# Designing a minibinder for Mut7-C ubiquitin

How does a small helical protein grip a site that mixes exposed hydrophobic side chains, a lysine-rich loop and a tail ending in glycines? Each offers different chemistry: a surface to cover, charges to pair and backbone to hydrogen-bond. That is the problem posed by Mut7-C ubiquitin from Acidaminobacter.

Target sequence: MITVKIAGGVFKDADRQGNEVVAIEWGEGTIGEVLEALGLEEKQVGAVLVQGKPKKMNHVVADGDLIQILPILSGG

Starting binder, 78 residues: SKSKREIILEIFEEIIKKASPEDAEHLTIMYDYVKDNPGATDSITDDDLDELRRKVKSSKNAGQYLIRFLDEALADDD

Modelled complex:
Amino acid sequence: MITVKIAGGVFKDADRQGNEVVAIEWGEGTIGEVLEALGLEEKQVGAVLVQGKPKKMNHVVADGDLIQILPILSGG
Amino acid sequence: SKSKREIILEIFEEIIKKASPEDAEHLTIMYDYVKDNPGATDSITDDDLDELRRKVKSSKNAGQYLIRFLDEALADDD
Repeated sequence: MITVKIAGGVFKDADRQGNEVVAIEWGEGTIGEVLEALGLEEKQVGAVLVQGKPKKMNHVVADGDLIQILPILSGG
Repeated sequence: SKSKREIILEIFEEIIKKASPEDAEHLTIMYDYVKDNPGATDSITDDDLDELRRKVKSSKNAGQYLIRFLDEALADDD
């Protein structure tokens, strides 16, 4: 089981602009595969943190990891 | 003289001041990572830092540039 915290703004749907937290049953896979499972593409994501540390798409996610997905910033 | 880490933290602070509340929230997560992990910036060269300073001044989205700069520089896995 991994926990994925998805910040508001990552999903572009008007009704999904708040923060979301999901738990996923996880055997083994990369951040890229986590994004696919959530229906996300790399281009929608500004940064991904695993256990509080920034990681790249090919990082292998372990059972029990906390994942944070941040949006591409608006640029104000 | 200021360390690379201190310079990066100052750049974060300046960008956060000008950012929307939403952008500031996300920038603060990365800022706290750098602040709490003193060795995280050790791999960053003086040339990288000079490039960061230039790009932040010229970028339409300085915050996102900074996030990408750190993602490329701080992550251990290639």

All structures and binding outcomes here are computed, not measured.

At the start, binder helix 2 lies against target L49, K53, P54 and L70 and reaches the tail around L73. Binder N61 and Q64 also meet that tail. Each design modifies the parent, meaning the best design so far.

## Design 1: I29L, Y33F, L70I

Is the binder with I29L, Y33F and L70I predicted to improve on the starting design?

Result: Yes, an improvement. In helix 2, L29 keeps the packing against target L49 and L70, while F33, lacking tyrosine's hydroxyl, still rests on target K53 and P54. The binder's own position 70, in helix 4, makes no lasting target contact either way. Elsewhere, binder I67 now meets target L73, and binder L74 gains a backbone hydrogen bond to target K56. The fit may have shifted subtly, but no single change can take the credit. All three carry forward.

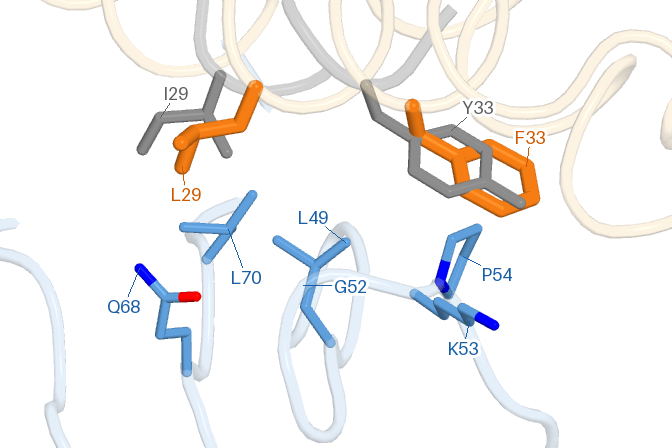
Y33F and I29L near target L49, K53, P54 and L70, with old side chains gray, new ones orange and target residues blue. Here and below, any dashes link polar atoms that lie close in one sampled model; the text follows the consensus of the predictions, so the two can differ.

## Design 2: L29A, N37Q, K60N

Is there any predicted binding penalty from L29A, N37Q and K60N?

Result: Yes, a large one, and no reliable complex emerges. In the parent, loop residues N37 and K60 only graze target K53 and G75, whereas L29 covers target L49 and L70. Losing that hydrophobic cover is a plausible cause, though it is not tested alone. The parent stays.

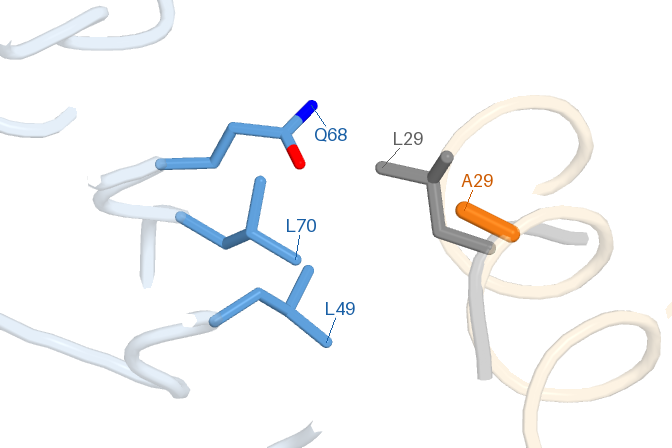
L29A overlaid on the parent's pose, beside target L49, Q68 and L70.

## Design 3: D78Q

How would D78Q change the modelled interaction with the target?

Result: It likely wouldn't change it. The binder's last residue gives up a salt bridge to target K55, along with its hydrogen bond and packing with target H59. Binder D77 pairs with that lysine instead. Such contacts at a chain end may be worth little, since water competes for them. The change is not kept.

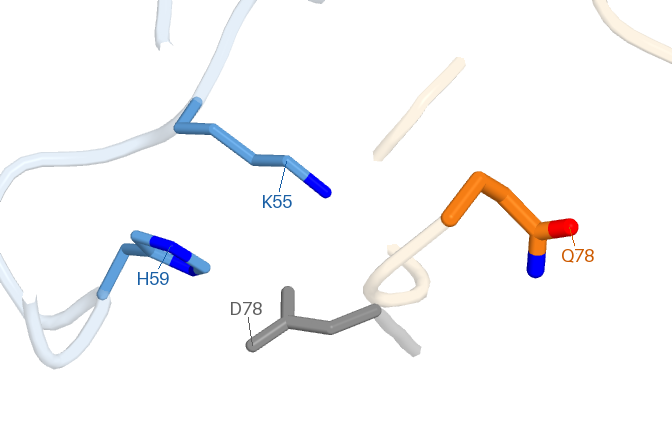
D78Q with target K55 and H59.

## Design 4: D23N, N61S, D76L

With D23N, N61S and D76L, is predicted binding better, worse or the same?

Result: Far worse, and the binder cannot be placed with confidence. The parent's D23 hydrogen-bonds to target S74 and G75, and its N61 to the backbone of target L73. Its D76 merely brushes target K56 and N58. A disturbed hold on the tail could explain the loss. The changes are dropped.

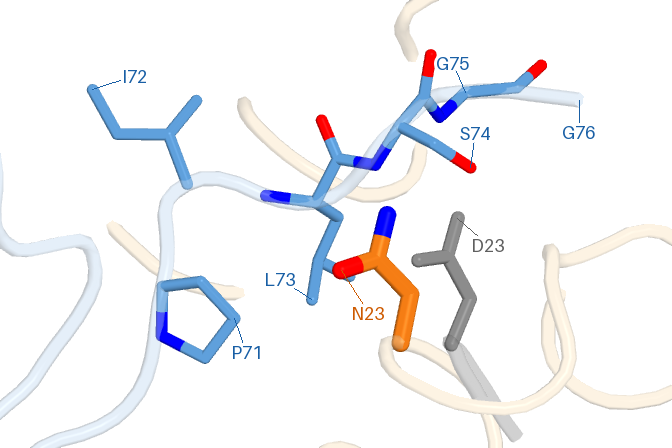
D23N overlaid on the parent's pose, along target P71 to G76.

## Design 5: I7V, N61L, Q64N

Are I7V, N61L and Q64N expected to make the binder stickier?

Result: No, less sticky. Leucine's side chain cannot hydrogen-bond, and position 61 loses both target L73 and G75. The shorter N64 still bonds to the backbone of target L73 but no longer to that of G46. Binder D23 also stops packing against target S74, while position 7, in helix 1, has no steady contact either way. The missing hydrogen bonds probably matter, and the parent stands.

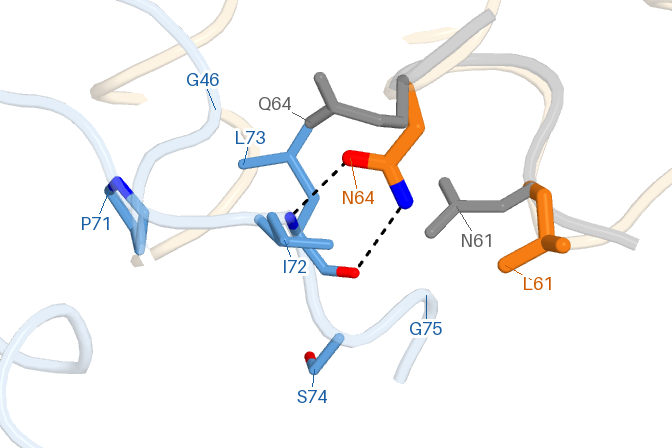
Q64N and N61L near target G46, I72, L73 and G75.

## Design 6: M30V

Is M30V predicted to be an improvement on the parent?

Result: No, roughly equal. Methionine in helix 2 rests against target P54, which the shorter valine hardly reaches. That contact alone seems to contribute little. M30 stays.

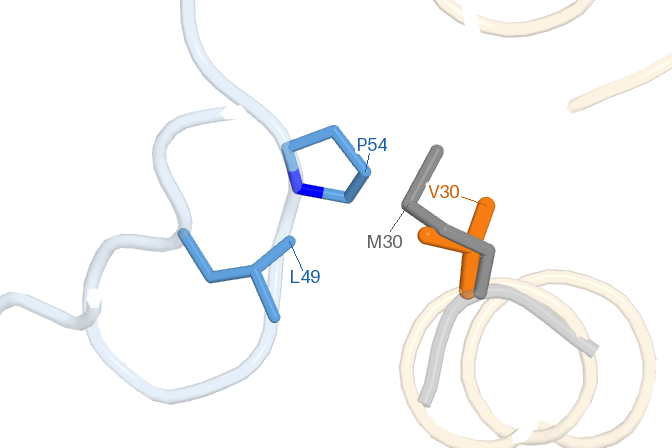
M30V beside target L49 and P54.

## Design 7: N37D, D78W

Do N37D and D78W carry any computed binding penalty?

Result: None, and no bonus either. Binder D37 turns a glancing contact with target K53 into a salt bridge, while W78 loses the links to target K55 and H59. The effects may cancel, or both may be small. Neither change is kept.

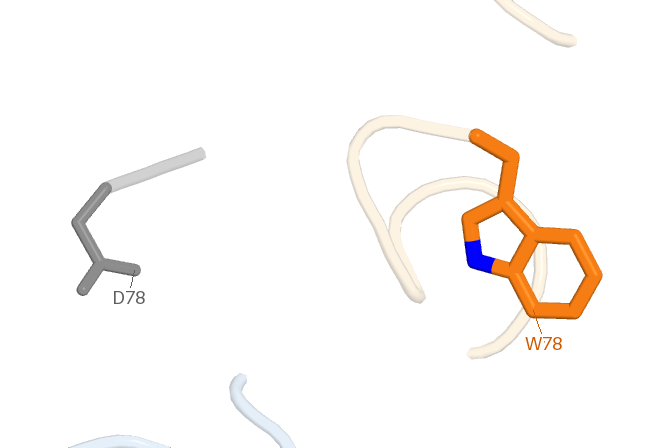
D78W, with the parent overlaid on the new pose and no target residue near enough to draw.

## Design 8: D78E

What would D78E do to the predicted interaction?

Result: Probably nothing. Glutamate preserves the charge but not aspartate's contacts with target K55 and H59, again suggesting that they are dispensable. The parent is unchanged.

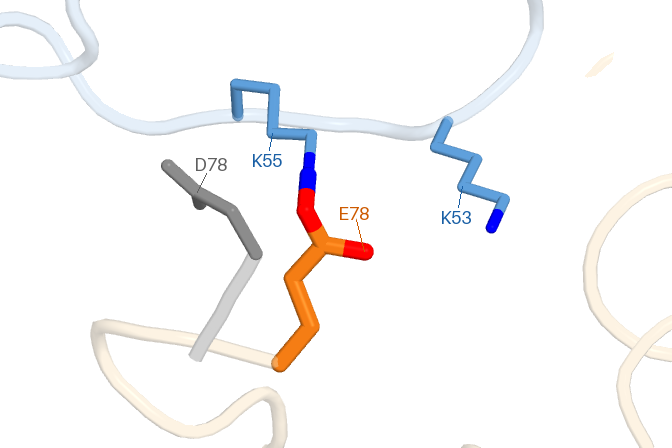
D78E with target K53 and K55, the parent overlaid on the new pose.

## Design 9: D23I, L29F

Do D23I and L29F leave modelled binding better, worse or the same?

Result: Much worse, with no dependable bound arrangement. Isoleucine cannot make the side-chain hydrogen bonds that D23 offers target S74 and G75, and phenylalanine may be too bulky against target L49 and L70. Either or both could be responsible, and both are discarded.

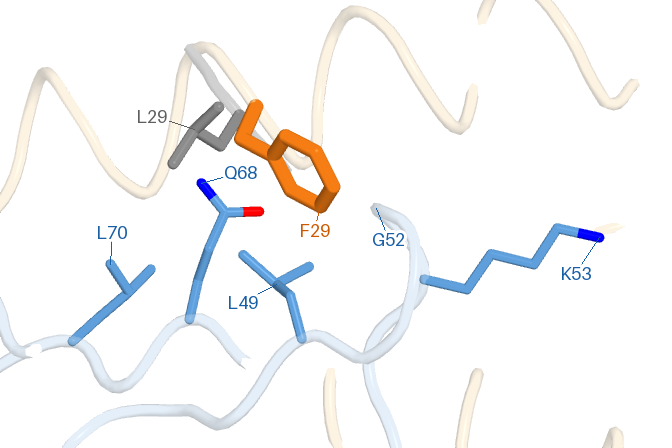
L29F overlaid on the parent's pose, near target L49, Q68 and L70.

## Design 10: L27V, K60S, N61V

Are L27V, K60S and N61V predicted to give a stickier binder?

Result: No, far less sticky, and its placement becomes uncertain. In the parent, L27 presses on target L73 and N61 bonds to that residue's backbone, while K60 only skims target G75. The two valines may loosen both holds on the same tail residue. The parent remains.

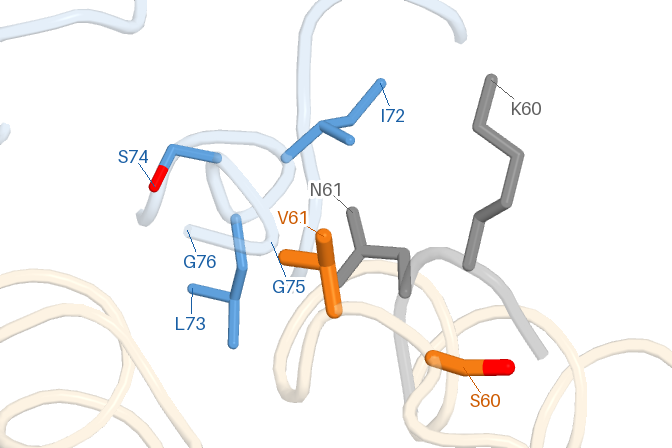
N61V and K60S overlaid on the parent's pose, along target I72 to G76.

## Design 11: F33K

Is F33K expected to improve on the parent?

Result: No, it is a large step backward, leaving no convincing complex. This single change removes the ring that lies against target K53 and P54 and puts a positive charge by a lysine-rich loop. Lost packing and repulsion are both likely contributors. F33 stays.

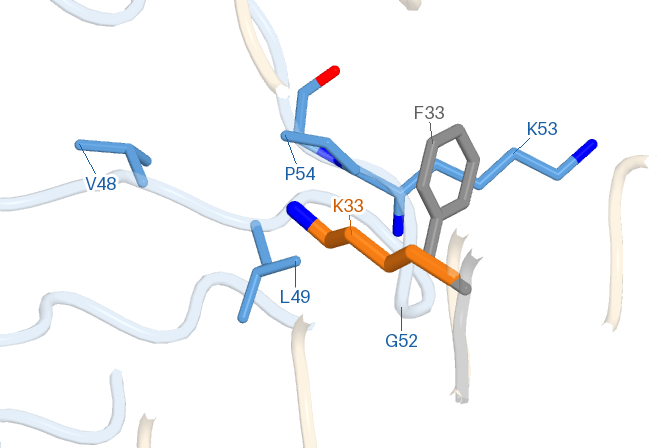
F33K overlaid on the parent's pose, near target L49, K53 and P54.

## Design 12: K60Y, Q64W

Is any binding penalty predicted from K60Y and Q64W?

Result: Yes, a heavy one, with no trustworthy bound structure. The parent's K60 hardly meets the target, but its Q64 bridges the backbones of target G46 and L73 and leans on I72. Tryptophan probably cannot reproduce that bridge and may crowd the tail, although the tyrosine could share the blame. Neither is kept.

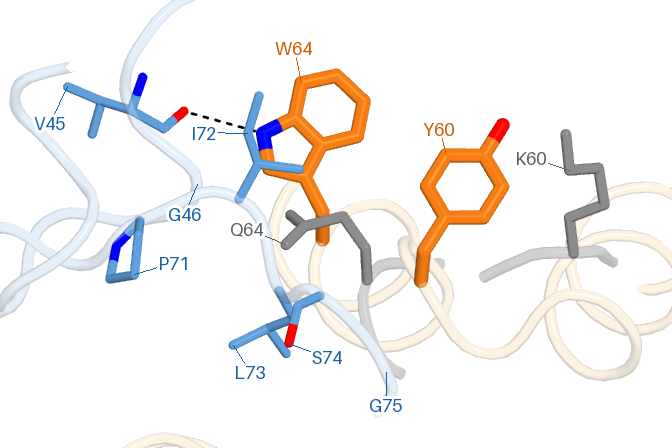
Q64W and K60Y near target G46, I72, L73 and G75.

## Design 13: L29K, D77A, D78Q

How would L29K, D77A and D78Q alter the computed interaction?

Result: They would weaken it greatly, and the binder finds no reliable position. D78Q alone is neutral, so suspicion falls on the others. L29K brings a charge to hydrophobic target L49 and L70, and D77A removes the acid that can pair with target K55 in place of D78. The parent stands.

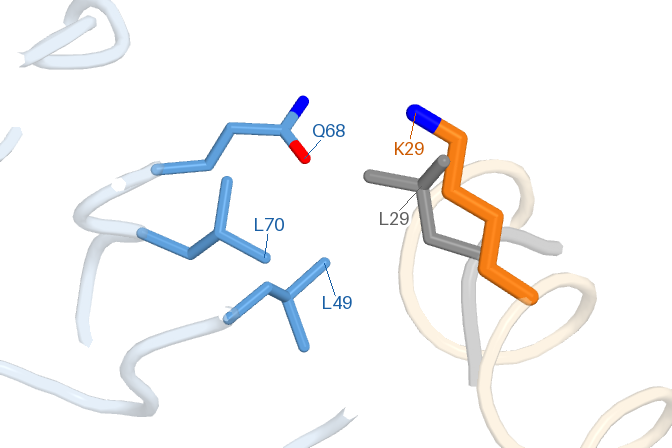
L29K beside target L49, Q68 and L70.

## Design 14: D71V

Does D71V make predicted binding better, worse or the same?

Result: Better. Both side chains at this helix 4 position only graze target P54, K55 and K56, so the contacts do not explain the gain. Valine may be easier to shield from water than aspartate. This design becomes the parent.

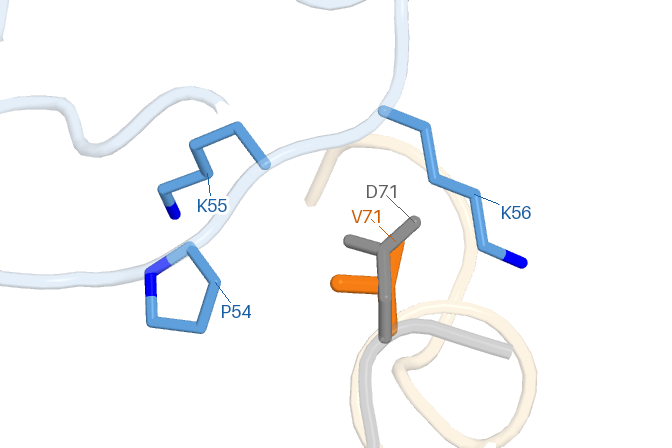
D71V near target P54, K55 and K56.

## Design 15: M30L, D78Q

Are M30L and D78Q expected to make this binder stickier?

Result: Yes, stickier. L30 fits against both target L49 and P54, where methionine meets only the proline. Q78 packs and hydrogen-bonds with target H59, whereas D78 has no stable contact in this parent. The earlier neutral result for D78Q points toward the leucine, but the background differs, so the credit is uncertain. Both changes carry forward.

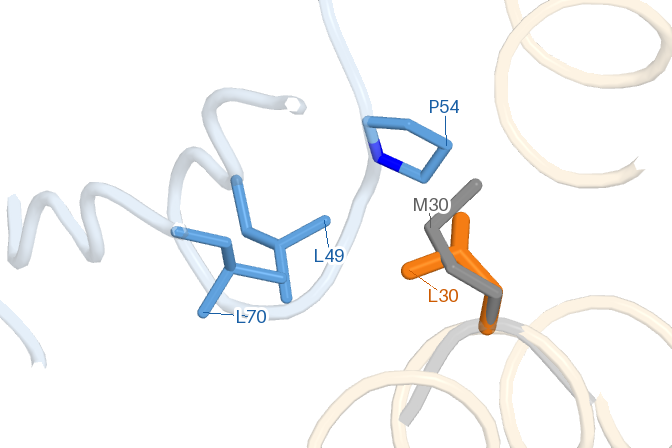
M30L beside target L49, P54 and L70.

## Design 16: I67M

Is I67M a predicted improvement on the parent?

Result: No, about equal. Methionine in helix 4 keeps the contact with target L73 and adds G46 and A47. Binder V71 gains packing with target A47, and binder A75 with target P54 and K55. However, binder D23 and L30 lose packing with target S74 and L49 respectively, and binder Q64 loses its bond to target G46. Gains and losses appear to balance, and I67 stays.

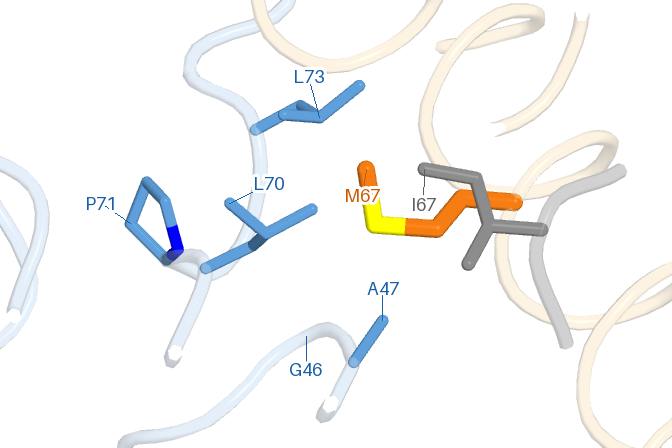
I67M near target G46, A47 and L73.

## What this target wants

The best overall is design 15, predicted to bind far better than the start. It carries I29L, M30L, Y33F, L70I, D71V and D78Q.

Final sequence: SKSKREIILEIFEEIIKKASPEDAEHLTLLYDFVKDNPGATDSITDDDLDELRRKVKSSKNAGQYLIRFIVEALADDQ

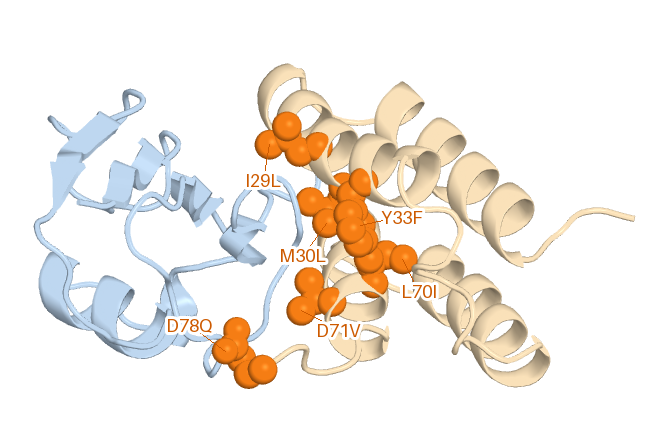
The final complex, with the target pale blue, the binder pale orange and side chains that differ from the start as orange spheres.

The predictions favor a hydrophobic face on helix 2: leucines at binder positions 29 and 30 over target L49, P54 and L70, and an aromatic ring at 33 against target K53 and P54. In helix 4, they prefer valine to aspartate at 71.

Along the target's tail, they favor keeping binder D23, N61 and Q64, whose polar side chains hydrogen-bond to backbone, with binder H26, L27 and I67 packed around target L73. Binder position 78 tolerates varied side chains, and its salt bridge appears optional.

The clearest thing to avoid is lysine at 33. Designs with a tiny, aromatic or charged residue at 29, or with replacements at 23, 27, 61 or 64, are also predicted to bind worse, though those changes are only tested in combination.